The target was a protein of the GYD domain superfamily, from the PVC group.

Target sequence: METFFMFGKYSSDALKKISPERTRKVISTIQKLGGRVKSVYALLGNNDLVFIVSLPNAAQATIASIALTKMTGISFTTSPAIPVDQFDRLFNKYN

Starting minibinder sequence: DKKPYFVVYADENGEVHYADLSLKELASAYEAVRDTAEIVFIFDYETDDPAVMTMKEFKEFIEREKAQ

The two are predicted to dock like this:
Amino acid sequence: METFFMFGKYSSDALKKISPERTRKVISTIQKLGGRVKSVYALLGNNDLVFIVSLPNAAQATIASIALTKMTGISFTTSPAIPVDQFDRLFNKYN
Amino acid sequence: DKKPYFVVYADENGEVHYADLSLKELASAYEAVRDTAEIVFIFDYETDDPAVMTMKEFKEFIEREKAQ
Repeated sequence: METFFMFGKYSSDALKKISPERTRKVISTIQKLGGRVKSVYALLGNNDLVFIVSLPNAAQATIASIALTKMTGISFTTSPAIPVDQFDRLFNKYN
Repeated sequence: DKKPYFVVYADENGEVHYADLSLKELASAYEAVRDTAEIVFIFDYETDDPAVMTMKEFKEFIEREKAQ
């Protein structure tokens, strides 16, 4: 299981369709892809929201990005993520 | 020809493929990927209906669509 940050920007059409039902469909889709939604935040700035998810691998994360974009009209940019202490350990290992 | 299904899956190398497909093409896609893909995402443009399916569910879905 790997962590991904899925940053979303609303289209004008997606703004018209904001609803709790939309969020539930997103959660269900991630679960069917073998993952879990850890957190969801509305954002102030360049992106409008973020889903923090766990998924088995990058292929499943890519499917999720495409699927959620198609079903919601939200443009997702997806980044793999690791805890910062894990990142620091990798750096120290190679020094 | 109408292509009412948007389909997404990952191949054996982890590369993701997607296309708009007809029902006939959907059946061909199943045969091409049934031994290598574990799941598929399908979006039906006519009903605005998304689904994530196992290969078993995908086969059953195709059979139901052919019967209509």

All structures and binding effects described here were predicted by computation, not measured in the laboratory.

## Design 1: I39L and E46D

Modeling suggested that, upon the swaps I39L and E46D, the binder gained affinity for the target. In a binder loop, I39 had only grazed the target's L33 and Q60, whereas L39 settled against L33. Leucine branches farther from the backbone and may have reached this hydrophobic residue more easily. Loop position 46 made no lasting contact with either side chain, although its contribution could not be separated. Both swaps were carried forward as the running best.

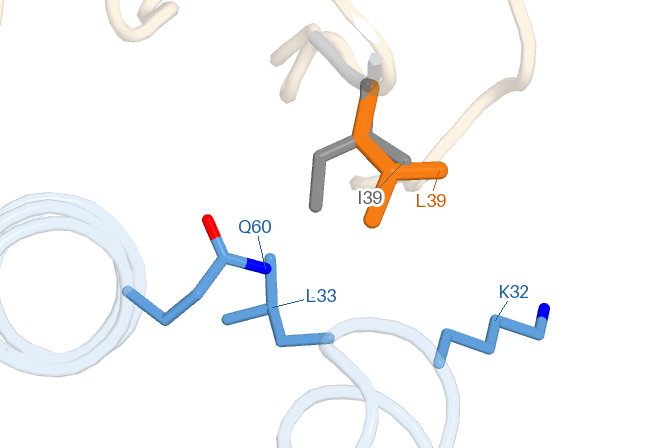
I39L near the target's K32, L33 and Q60, with the old side chain in gray, the new one in orange and target residues in blue. Throughout, dashed lines are the polar contacts of just the one model drawn; a bond that most other predictions lack is treated as absent in the text.

## Design 2: F43I

In the F43I variant, the predicted interaction with the target was greatly weakened. F43, on the binder's third strand, had rested against the target's K70 and M71, and with isoleucine no reliable binding arrangement emerged. Since this swap stood alone, hydrophobicity by itself was evidently insufficient here. A flat ring probably covered the lysine and methionine chains better than a short, branched group could.

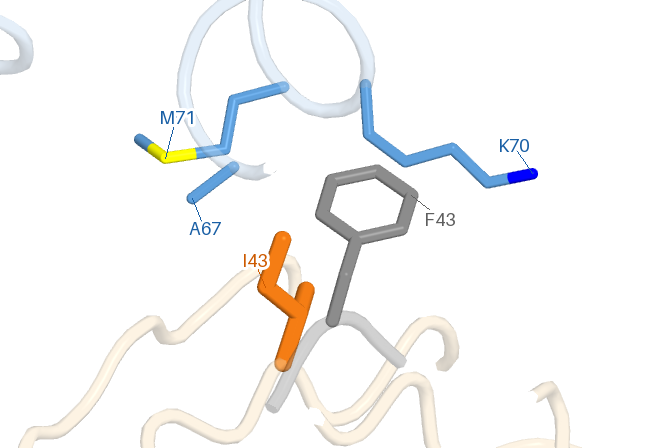
F43I beside the target's A67, K70 and M71.

## Design 3: A10E and V16I

On this prediction, A10E with V16I would make binding much weaker. On the binder's first strand, A10 had lightly touched the target's A59 and I63, while V16 on the second strand lay against A59, T62 and I63. The variant could not be placed with confidence. Burying a charge or crowding this largely nonpolar patch could each have been responsible.

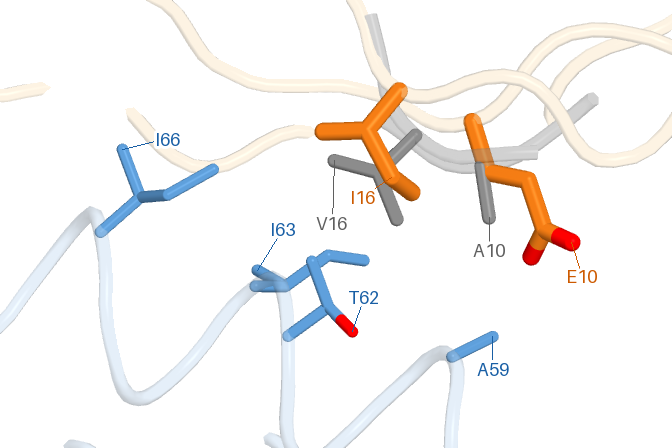
V16I and A10E with the target's A59, T62, I63 and I66.

## Design 4: P50G

Computationally, the binder carrying P50G bound favorably compared with the running best. P50, on the fourth strand, had leaned on the target's M71, which glycine only brushed. However, the binder's F41 gained contact with K70 and M71, and its D49 formed a salt bridge with the target's K25. Meanwhile, the binder's V8 and Y18 lost their contacts with I63 and I66, respectively. Removing the rigid proline ring may have let neighboring residues seat more effectively. This design became the running best.

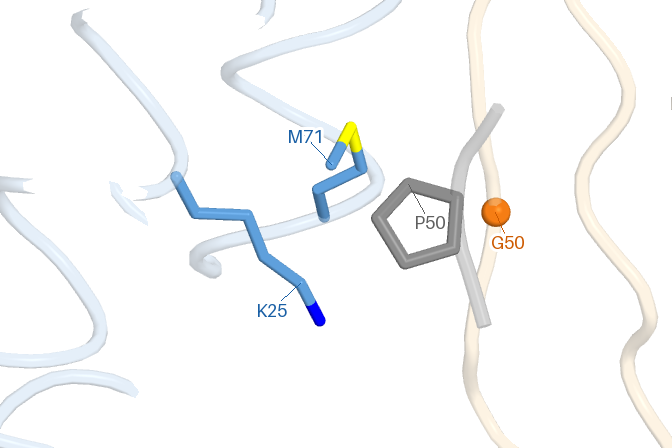
P50G near the target's K25 and M71.

## Design 5: Y45H and V52D

Modeling suggested that, upon Y45H and V52D, the binder lost much of its affinity, and no dependable complex was obtained. The binder's loop residue Y45 had lain along the target's K70 and hydrogen-bonded to it, while V52 on the fourth strand had contacted K32 and L33. The shorter histidine might have missed K70, and aspartate would have put a charge beside hydrophobic L33. Either could have explained the loss.

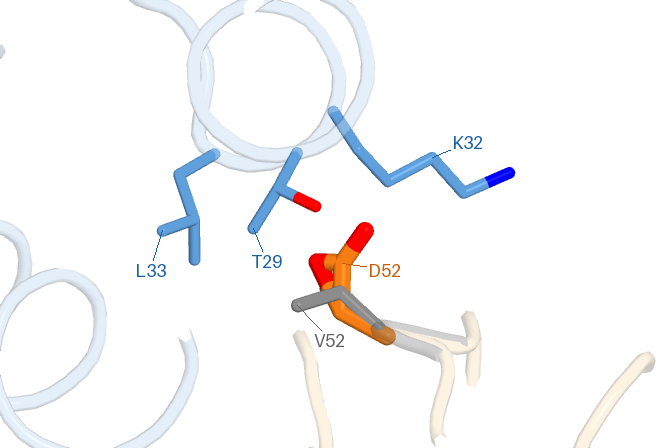
V52D laid onto the earlier design's pose, with the target's T29, K32 and L33.

## Design 6: F6Y, V8I, F41M and Y45K

In the variant combining F6Y, V8I, F41M and Y45K, the computed interaction was severely weakened, leaving the binder's position uncertain. All four original residues had engaged one helical stretch of the target: F6 at I66 and K70, V8 at I66, F41 at A67, K70 and M71, and Y45 at K70. The swaps removed two aromatic rings and introduced a positive charge where K70 could repel it, but none could be blamed individually.

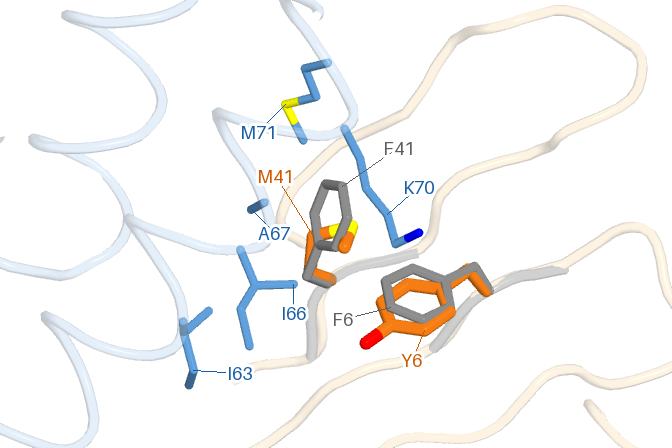
F41M and F6Y with the target's I63, I66, A67, K70 and M71.

## Design 7: D44N and M53L

On this prediction, D44N with M53L would make binding essentially no different. Position 44, on the binder's third strand, had no persistent target contact before or after. M53 on the fourth strand had skimmed the target's K32, and leucine gave up that touch. Both positions appeared peripheral enough to tolerate conservative changes, and the running best was retained.

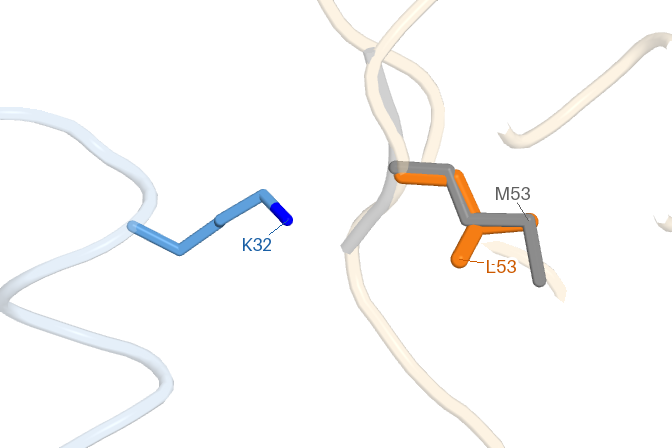
M53L near the target's K32.

## Design 8: F43H and E57K

Computationally, the binder carrying F43H and E57K bound very unfavorably compared with the running best. H43 still met the target's K70 but no longer reached M71, consistent with a smaller, more polar ring being a poor partner for methionine. In the binder's second helix, the charge reversal at 57 abolished a salt bridge with the target's K32. Both losses plausibly mattered.

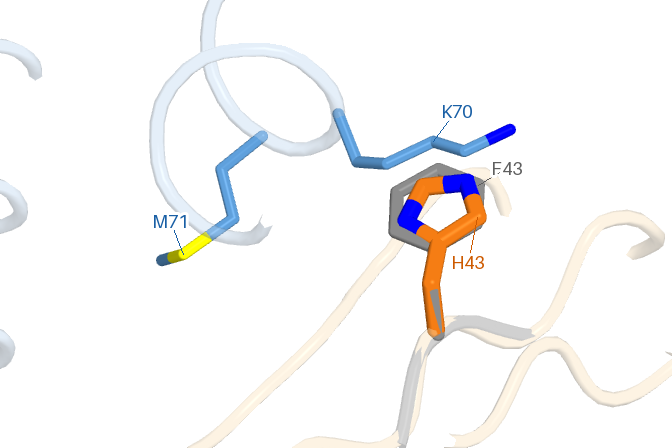
F43H beside the target's K70 and M71.

## Design 9: V8Y, A10M, V16N and V52Y

Modeling suggested that, upon V8Y, A10M, V16N and V52Y, the binder lost affinity sharply, with no trustworthy placement on the target. The binder's V8, A10 and V16 had together faced the target's A59, T62, I63 and I66, and V52 had met K32 and L33. Three small side chains became bulky and another became polar. Crowding and lost hydrophobic contact were both likely, though their shares remained unknown.

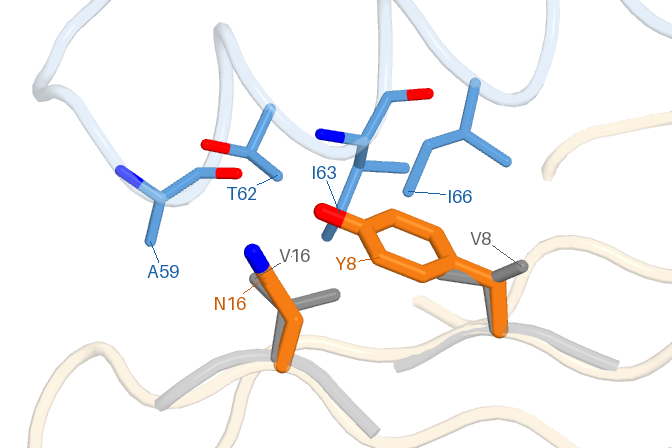
V16N and V8Y laid onto the earlier design's pose, with the target's A59, T62, I63 and I66.

## Design 10: L39V

In the L39V variant, the predicted interaction was preserved. The binder's L39 had nestled against the target's L33, whereas the shorter valine made only glancing contact with K32, L33 and Q60. Close contact with L33 thus seemed dispensable at this position, which cautioned against crediting it for the gain in design 1. Leucine remained in the running best.

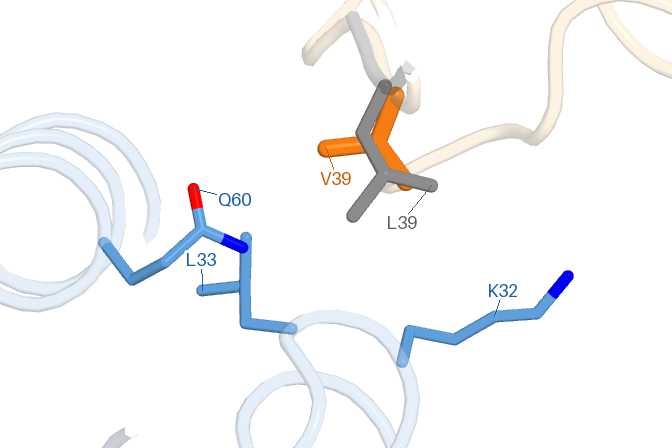
L39V near the target's K32, L33 and Q60.

## Design 11: F43Q and D49E

On this prediction, F43Q with D49E would make binding far weaker. Like histidine, glutamine at binder position 43 kept contact with the target's K70 but lost M71. On the fourth strand, E49 failed to maintain the salt bridge that D49 had made with the target's K25. The charge was unchanged, so that pairing may have depended on side-chain length, although the cost of each swap was unresolved.

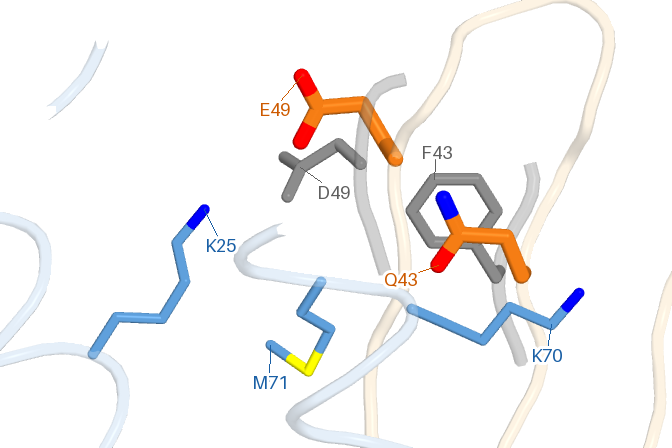
F43Q and D49E with the target's K25, K70 and M71.

## Design 12: F6Y, L39M, F43A and D48L

Computationally, the binder carrying F6Y, L39M, F43A and D48L bound far less favorably than the running best, and its placement was unreliable. Previously, F6 had contacted the target's I66 and K70, L39 had met L33, F43 had covered K70 and M71, and D48 had just reached K17. Given design 2, removing the ring at 43 might have sufficed, so little could be concluded about the other swaps.

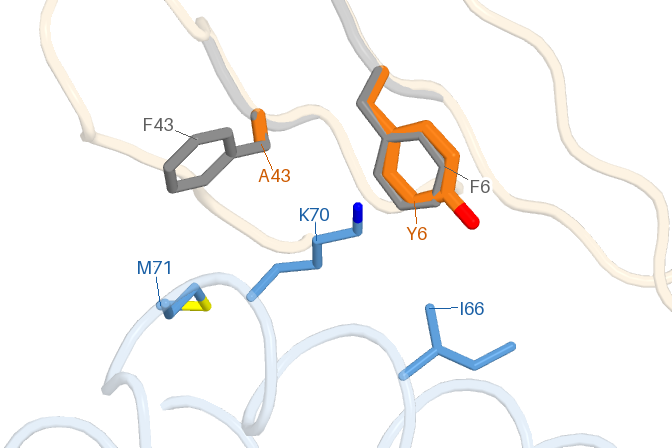
F6Y and F43A with the target's I66, K70 and M71.

## Design 13: V8A and M53L

Modeling suggested that, upon V8A and M53L, the binder gained affinity. V8 had pressed against the target's I66, while A8 merely brushed I63, and L53 again lost the faint contact with K32. Because M53L had been part of a neutral pair in design 7, V8A was the likelier contributor. The contacts alone did not explain the gain, but a smaller side chain may have eased a tight fit. Both swaps entered the running best.

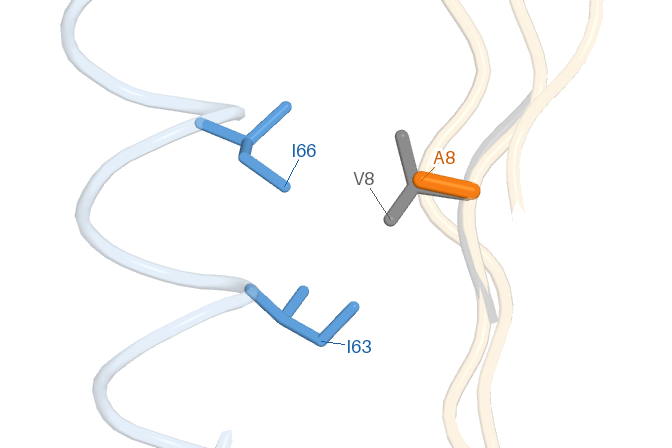
V8A near the target's I63 and I66.

## Design 14: A29L and F61Y

In the variant with A29L and F61Y, the modeled interaction was essentially preserved. These positions lay in the binder's first and second helices, and neither engaged the target steadily before or after. The added bulk and hydroxyl group presumably had nothing on the target to act upon. Neither swap was kept.

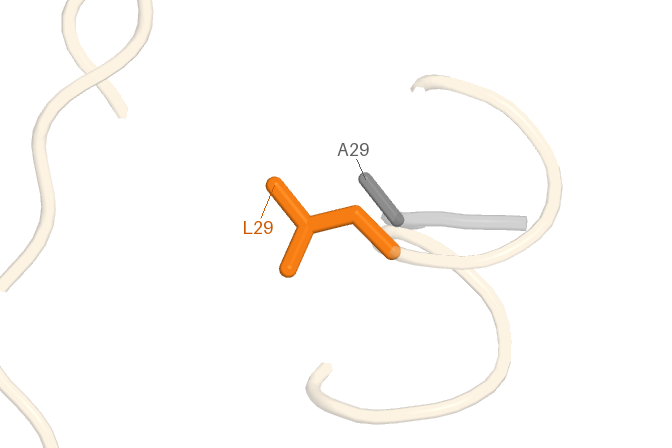
A29L, with no target residue close enough to be drawn.

## Design 15: F43L and Y45F

On this prediction, F43L with Y45F would make binding weaker. L43 retained the target's M71 but lost K70. F45 lay against both, yet without a hydroxyl it could not make tyrosine's hydrogen bond to K70. The binder also shifted: F6, A8 and Y18 gained contact with the target's A67, I63 and I66, respectively, while L39 left L33 and F41 left A67 and K70. The new contacts apparently did not compensate for the disruption around K70.

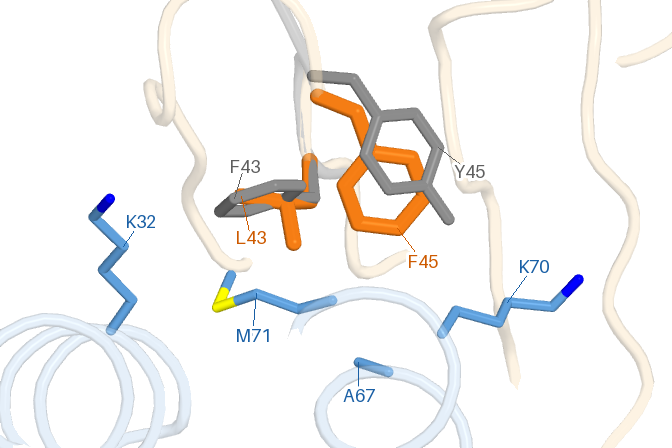
F43L and Y45F, with the old binder laid onto the new pose, beside the target's K32, A67, K70 and M71.

## Design 16: K2R, E15K, D35K and T54D

Computationally, the binder carrying K2R, E15K, D35K and T54D bound favorably compared with the running best. Binder positions 2, 15 and 35 made no sustained target contact in either form. Loop position 54 stayed in light contact with the target's K32, which the binder's L39 now also engaged. An aspartate near that lysine might have helped electrostatically, but no new salt bridge appeared, and the contacts did not single out a cause. All four swaps were carried forward.

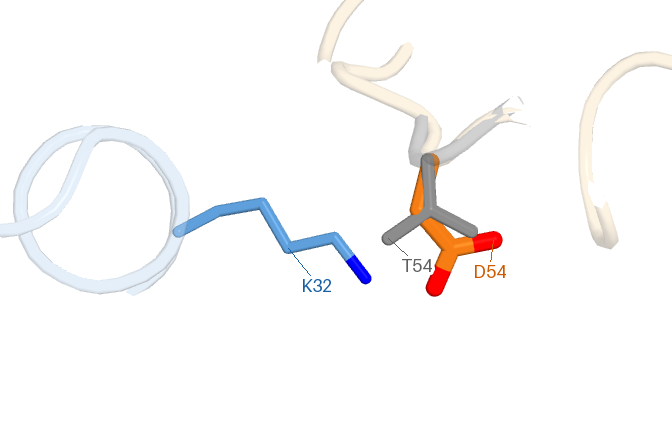
T54D near the target's K32.

## Design 17: K35D, L39I, D46E and G50P

Modeling suggested that, upon K35D, L39I, D46E and G50P, all returns to starting residues, the binder lost a great deal of affinity. Positions 35 and 46 stayed clear of the target. I39 exchanged contact with the target's K32 and L33 for a graze of Q60, while P50 pressed against K32 and M71. The binder moved, bringing F6, A8 and V16 onto A67, I63 and A59, respectively, but taking F41 off K70 and M71, and F43 off K70. This partly reversed the changes of design 4, suggesting that proline hindered the seating of the rings, though it was not isolated here.

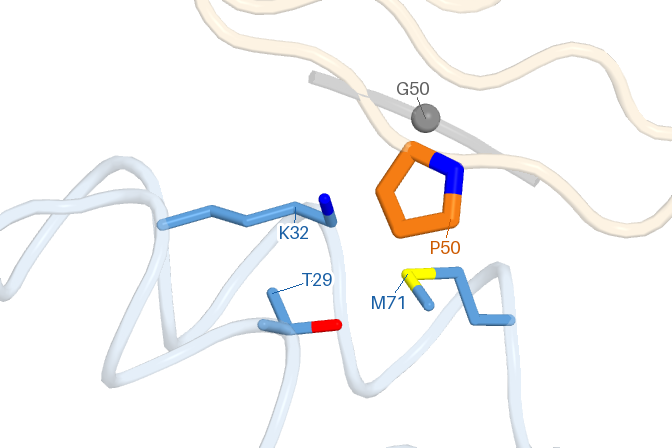
G50P, with the old binder laid onto the new pose, near the target's T29, K32 and M71.

## The resulting binder

Design 16 was the best overall, with a confidently modeled interface and far better predicted binding than the starting binder. It carried K2R, V8A, E15K, D35K, I39L, E46D, P50G, M53L and T54D.

Final sequence: DRKPYFVAYADENGKVHYADLSLKELASAYEAVRKTAELVFIFDYDTDDGAVLDMKEFKEFIEREKAQ

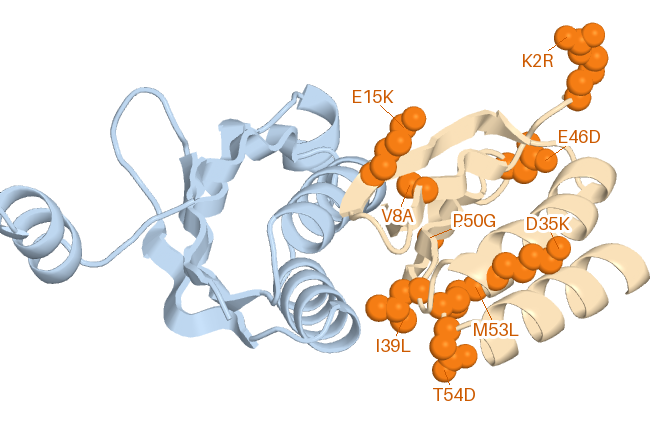
The whole final complex, with the target in pale blue, the binder in pale orange and side chains that differ from the start as orange spheres.

## What the predictions favored

The predictions favored aromatic side chains around the target's helical patch of I66, A67, K70 and M71. The binder's F6, F41, F43 and Y45 all converged on K70, with Y45 supplying a hydrogen bond. The evidence was clearest for phenylalanine at 43: every design that replaced it fared worse, including one with no other change.

Beside these rings, the models favored modest nonpolar residues: V16 against the target's T62 and I63, and V52 and L39 against K32 and L33, with valine also tolerated at 39. Acidic side chains met the target's other lysines, pairing the binder's D48 with K17, D49 with K25 and E57 with K32. Glycine was preferred to proline at 50, and alanine probably to valine at 8.

The changes to avoid, on these predictions, were removing the ring at 43 or restoring proline at 50. Less certainly, because they were tried only in combinations, the same applied to adding bulk or polarity at 8, 10, 16 and 52, losing the hydrogen bond at 45, and breaking the salt bridges at 49 and 57.